Interviewer: How does a nanobody grip a patch of strands and loops where charged side chains lie among greasy ones? That is the problem posed by the NUMOD4 motif-containing HNH endonuclease from Lactobacillaceae.

Target sequence: MIEQWKNITGFAGRYQVSSFGRVRSLDMFVNGKVRHGKILTNRSRSDGYQDVLLSYNGKQYRQKVHRLVAQAFVVNPDGLKEVNHKDEDKTNNAVENLEWCTRKYNNAYHGLLSRREPSVNIRVKALFNDKQK

Starting nanobody: QVQLQESGGGLVQPGGSLRLSCAASGDVPSISSVGWYRQSPGKQRELVATITSTGSTYHVYSVKGRFTISRENAKNAWYLQMNSLKPEDTGVYYCHAHTWYEEESWGQGTQVTVSS

The predicted pose of the binder on its target:
Amino acid sequence: MIEQWKNITGFAGRYQVSSFGRVRSLDMFVNGKVRHGKILTNRSRSDGYQDVLLSYNGKQYRQKVHRLVAQAFVVNPDGLKEVNHKDEDKTNNAVENLEWCTRKYNNAYHGLLSRREPSVNIRVKALFNDKQK
Amino acid sequence: QVQLQESGGGLVQPGGSLRLSCAASGDVPSISSVGWYRQSPGKQRELVATITSTGSTYHVYSVKGRFTISRENAKNAWYLQMNSLKPEDTGVYYCHAHTWYEEESWGQGTQVTVSS
């Protein structure tokens, strides 16, 4: 797979997120000097999700990486509010592992059933069709 | 690791033009920006122009309007178009790359001589 990069909205083109779940800052010109861009460190949270620290207008914003990836790369025609990790690994933020879903679906997928074997997750998906995700 | 190879230098009369090329190989997707630097005899290496991954450019005052940095993604190549050349532009021109991992690579340099 070829890693693709897209701008993160709301940060004036200063940051991009990749289809592999990486986040980078872009180069900036400041007083005739180049401030070089770089890959940012994804920080693991106590709830298992990863976030990054982005800056805009002198303020810092923590942004969850899986949401950045889904917003950039996963179509959301139904306006669903949550993003599910299909393999239940919250550190795997590759686009293929992400889907938009409802809170009800996400809780059923991860909360009450997340410690079960993969066949149980297949049964959770069978209880919901694509429109109910 | 990124390797850079420059070409296009040479001897040219004042007012003439040259186009420098920088071909990249190795981990080219890791490159975040490319710049051209030059070094005149007895002087330190100085920045000439930079192009970012988004295509934004910066040119130092002494070359603004005369030199243009550009890139060609399909060929993993960067260029410095040098017009209206002056004797003070004489020097060794180096291609330089930064990576998203805060690493740097330099080319071998190519000589540009502007003389009658």

Designer: It has to suit both kinds of chemistry. Every structure and binding effect here is computed, not measured. Numbering runs sequentially along each chain, without an antibody scheme, and each candidate is compared with the template, the best design so far.

Interviewer: The binder's Ser33, in CDR1, hydrogen-bonds to the target's Asp27 and His36. Its Tyr101, in CDR3, hydrogen-bonds to target Arg22 and rests against Ile39. Consider Ser33Asn with Tyr101Asn. Does that raise, lower or preserve binding?

Designer: It lowers predicted binding sharply, leaving no reliable pose. Either change could be responsible.

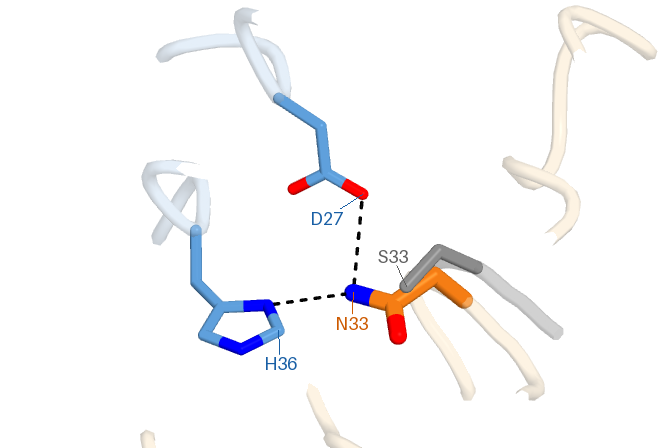
Ser33Asn beside target Asp27 and His36, with the old side chain gray, the new one orange and the target's residues blue. These views use one predicted model apiece and draw its polar contacts as dashes; the text counts only contacts that most of the models share.

Interviewer: In CDR3, Trp100 lies against the target's Arg24, Leu26, Gly37, Lys38 and Ile39, sharing a backbone hydrogen bond with Ile39. Would Trp100Val hurt binding?

Designer: Yes, it's predicted to hurt badly, and the placement becomes uncertain. Valine is probably too small to span that surface.

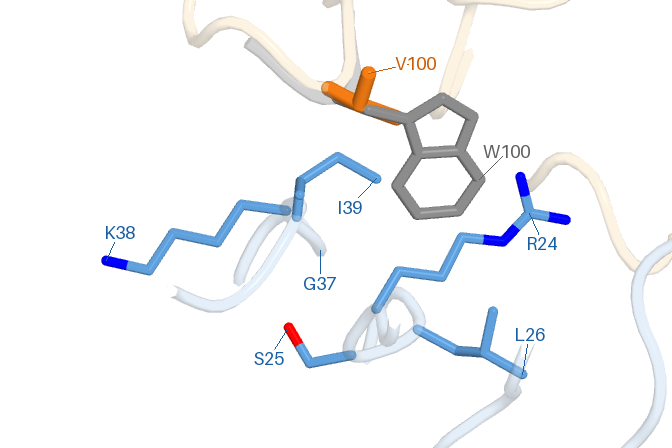
Trp100Val laid onto the earlier pose, with target Arg24, Leu26 and Gly37 to Ile39.

Interviewer: Which way does affinity move with Tyr101Gln, at the position touching the target's Arg22 and Ile39?

Designer: Steeply downward in the prediction, with no convincing complex. Glutamine can hydrogen-bond, but likely can't replace the ring against Ile39.

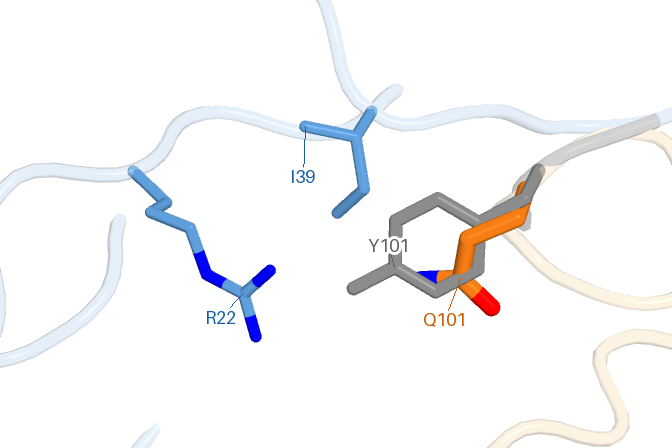
Tyr101Gln with target Arg22 and Ile39.

Interviewer: Is Trp100Gly, which removes the side chain lying between the target's Leu26 and Lys38, worth pursuing?

Designer: No, it's expected to bind far worse, and no clear pose emerges. Glycine could still make the backbone bond, but presumably sacrifices the packing and loosens the loop.

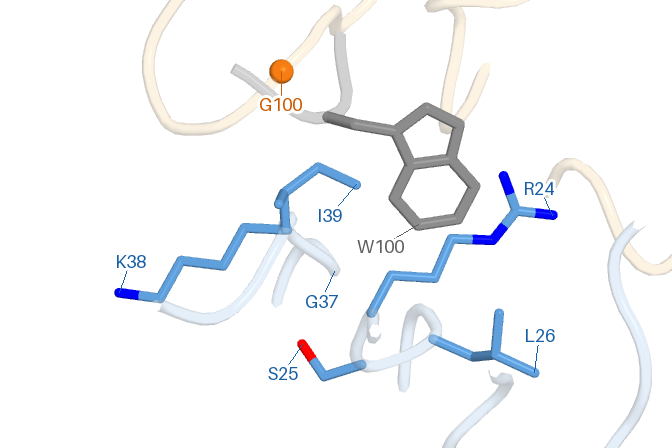
Trp100Gly laid onto the earlier pose, with target Arg24, Leu26 and Gly37 to Ile39.

Interviewer: Thr50, in CDR2, touches the target's Phe29 and Val34. Is Thr50Ile predicted to bind more strongly?

Designer: Yes, it appears to, and it becomes the template. Isoleucine meets the same two residues. Both are nonpolar, so trading a hydroxyl for more hydrocarbon plausibly suits them.

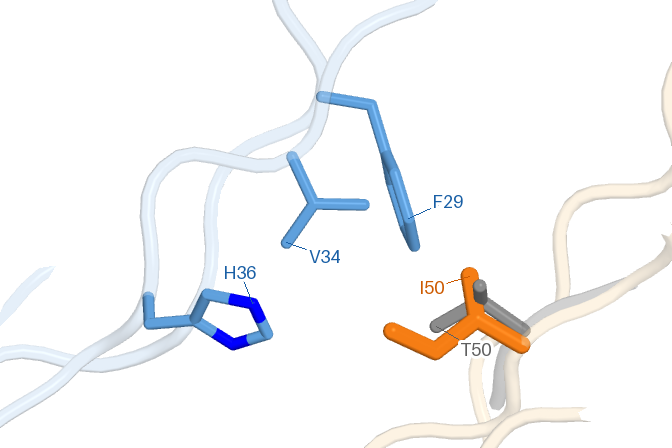
Thr50Ile with target Phe29, Val34 and His36.

Interviewer: I was wondering whether Tyr101Glu, replacing the tyrosine against the target's Arg22 and Ile39, makes a weaker binder.

Designer: Yes, a much weaker one in the model. Glutamate forms a salt bridge with Arg22 but loses Ile39. As with glutamine, a polar group seems a poor substitute for the ring.

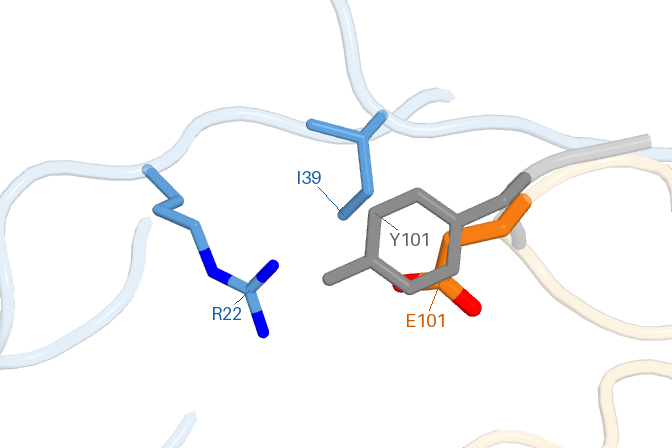
Tyr101Glu with target Arg22 and Ile39.

Interviewer: In the template's CDR3, His98 leans on the target's His36, while Glu102 touches Lys38 and forms a salt bridge with it. Consider His98Gln with Glu102Trp. What happens to binding?

Designer: It's predicted to fall a long way, with no dependable pose. The pair removes both a ring contact and a charge pairing, and their costs can't be separated.

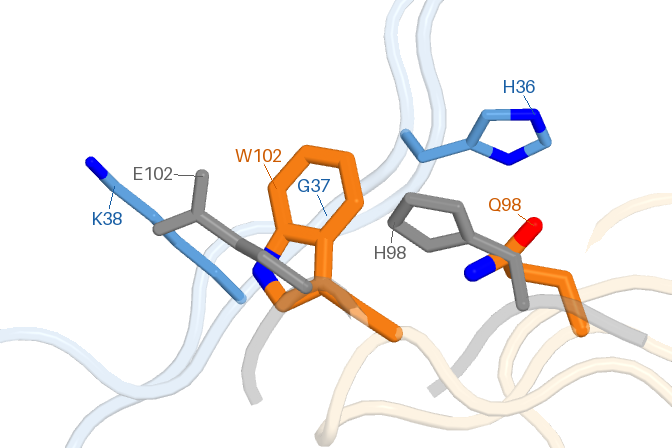
His98Gln and Glu102Trp with target His36, Gly37 and Lys38.

Interviewer: Tyr58, in CDR2, contacts the target's Phe29 and Gly32 and hydrogen-bonds to that glycine's backbone. Would Tyr58Phe hurt?

Designer: No, the prediction shows no real effect, and the template keeps tyrosine. Phenylalanine retains both packing contacts without the hydrogen bond, so the hydroxyl seems to add little.

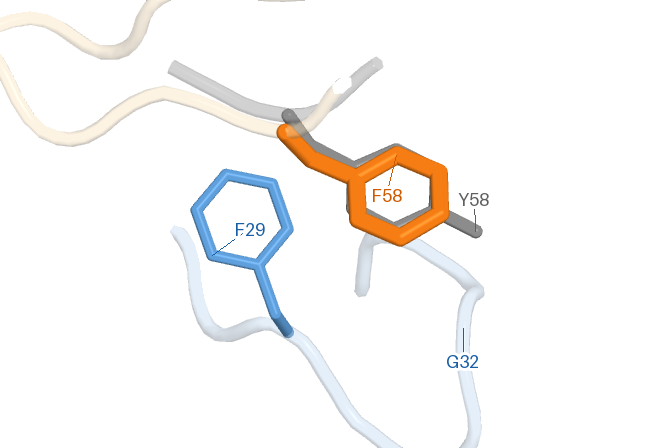
Tyr58Phe with target Phe29 and Gly32.

Interviewer: Where does affinity go with Trp100Ile, at the position spanning the target's Arg24, Leu26 and Gly37 to Ile39?

Designer: Far downward, computationally, and the pose is unresolved. Greasiness alone seems insufficient; a branched chain lacks the broad, flat face of a ring.

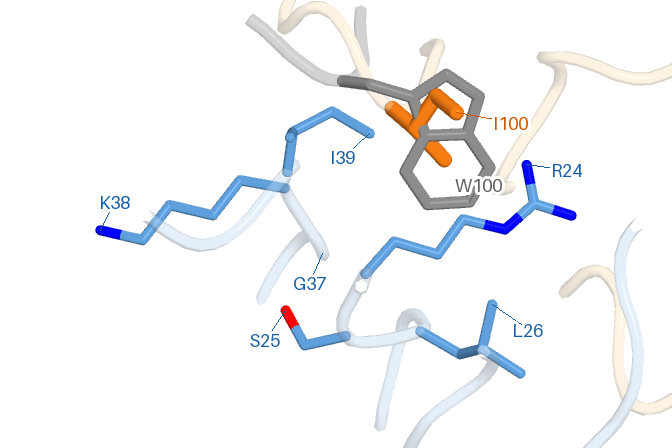
Trp100Ile with target Arg24, Leu26 and Gly37 to Ile39.

Interviewer: Ser32, in CDR1, grazes the target's Asp27 and Gly37, and Ser53, in CDR2, brushes Leu26. Is Ser32Lys with Ser53Leu worth pursuing?

Designer: No, predicted binding is far worse, with no trustworthy placement. Larger side chains may crowd the edge of the site, but this pair can't show which matters.

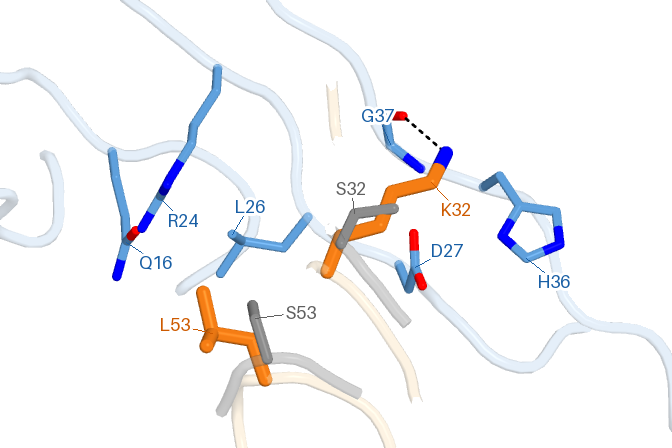
Ser32Lys and Ser53Leu near target Leu26, Asp27 and Gly37.

Interviewer: Thr52, in CDR2, sits against the target's Asp27 and Phe29. Is Thr52Gln, together with Ser53Leu near Leu26, predicted to bind more strongly?

Designer: No, it appears to bind more weakly. Gln52 touches Asp27 and hydrogen-bonds to its backbone, but leaves Phe29. Leu53 finds no lasting partner. The binder's Thr54 picks up Leu26, while its Tyr58 loses Gly32. Giving up Phe29 may outweigh the new bond, though neither change is isolated.

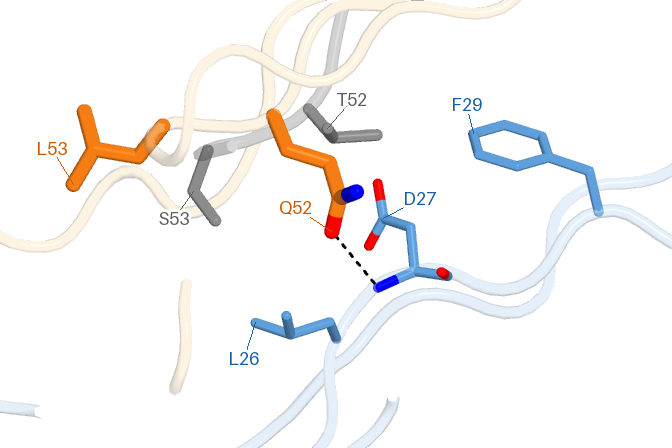
Thr52Gln and Ser53Leu with target Leu26, Asp27 and Phe29.

Interviewer: Might Ser32Lys with Tyr58Phe make a weaker binder? The serine skims the target's Asp27 and Gly37, and the tyrosine meets Phe29 and Gly32.

Designer: Yes, far weaker by prediction, with no settled pose. Tyr58Phe alone is about neutral, which points to the lysine. Despite the nearby negative charge of Asp27, it may be too long to fit.

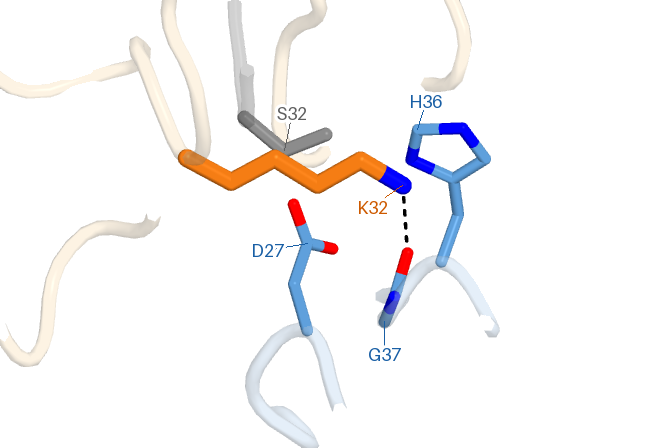
Ser32Lys with target Asp27, His36 and Gly37.

Interviewer: Consider Trp100Phe, where tryptophan covers the target's Arg24, Leu26 and Gly37 to Ile39. Does it raise, lower or preserve binding?

Designer: It raises predicted binding, and this candidate becomes the template. Phenylalanine keeps all those contacts and the backbone bond to Ile39. The binder's Ser32 gains a hydrogen bond to Asp27, while Ser33 loses its bond to His36 and Glu102 its salt bridge to Lys38. A flat ring seems to supply what valine, glycine and isoleucine lack, though the contacts don't explain why the smaller ring does better.

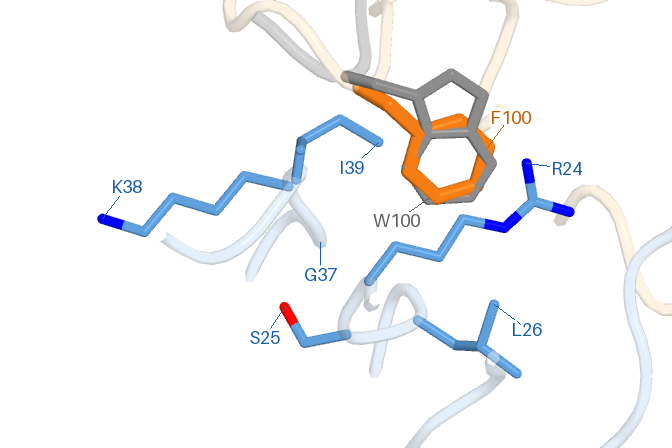
Trp100Phe with target Arg24, Leu26 and Gly37 to Ile39.

Interviewer: Ser32 now hydrogen-bonds to the target's Asp27, and Thr52 still touches Asp27 and Phe29. Would Ser32Gly with Thr52Phe hurt?

Designer: No, it's expected to help, and both changes enter the template. Gly32 only grazes Asp27, while Phe52 lies across Asp27, Met28 and Phe29. The binder's Ser33 adds packing and a backbone hydrogen bond with Asp27, and His98 bonds to that aspartate too. Ile50 loses Phe29, Tyr58 loses Gly32 and Phe100 loses Gly37. The ring may cover more surface while glycine lets CDR1 settle closer, but neither earns the credit alone.

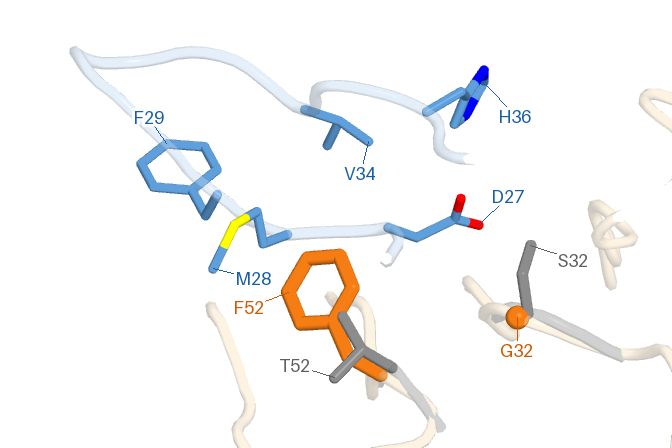
Ser32Gly and Thr52Phe with target Asp27, Met28 and Phe29.

Interviewer: His98 now hydrogen-bonds to the target's Asp27 and nestles against both it and His36. Which direction does affinity move with His98Tyr?

Designer: Sharply downward in the model, so histidine stays. Tyrosine keeps His36 but loses Asp27, although the binder's Phe52 gains Val34. The longer side chain probably can't place its donor where the aspartate needs it.

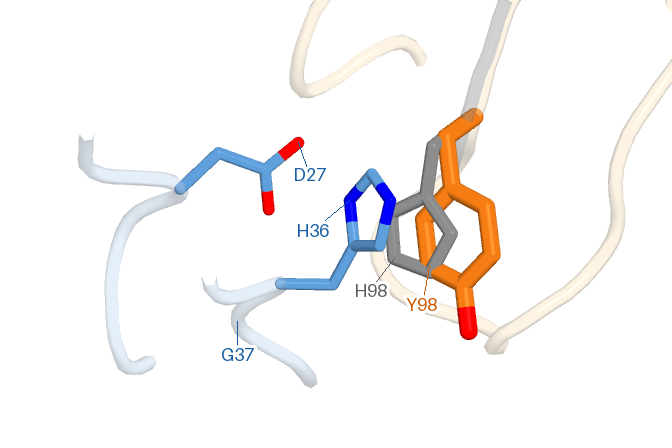
His98Tyr with target Asp27, His36 and Gly37.

Interviewer: Which design comes out best overall?

Designer: The one carrying Ser32Gly, Thr50Ile, Thr52Phe and Trp100Phe. It's predicted to bind far better than the start, and its interface is modelled with confidence.

Best sequence: QVQLQESGGGLVQPGGSLRLSCAASGDVPSIGSVGWYRQSPGKQRELVAIIFSTGSTYHVYSVKGRFTISRENAKNAWYLQMNSLKPEDTGVYYCHAHTFYEEESWGQGTQVTVSS

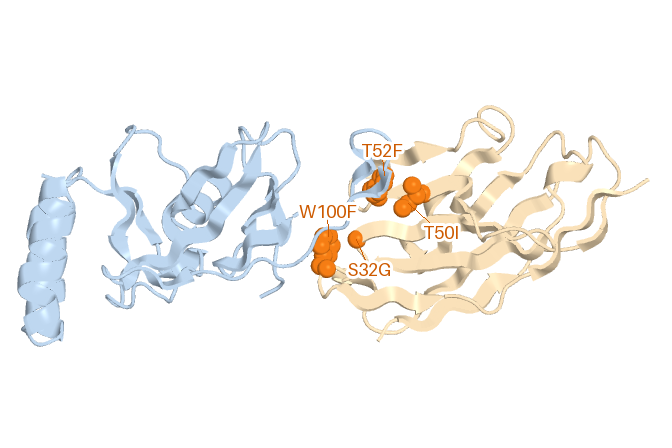
The final complex, with the target pale blue, the binder pale orange and the side chains that differ from the start as orange spheres.

Interviewer: So what does this target want from a binder?

Designer: The predictions favor two aromatic rings in CDR3. Phe100 covers the target's Arg24, Leu26, Lys38 and Ile39, and Tyr101 reaches both Arg22 and Ile39, with Glu102 alongside against Lys38. In CDR2 they favor nonpolar cover for the target's Met28, Phe29 and Val34, supplied by Ile50, Phe52 and either tyrosine or phenylalanine at 58. The target's Asp27 suits compact hydrogen-bond donors, Ser33 and His98, with a small residue at binder position 32.

They argue against glycine or branched aliphatic side chains at 100, glutamine or glutamate at 101, tyrosine at 98 and probably lysine at 32. On this site, a new salt bridge or hydrogen bond seems unlikely to repay lost packing.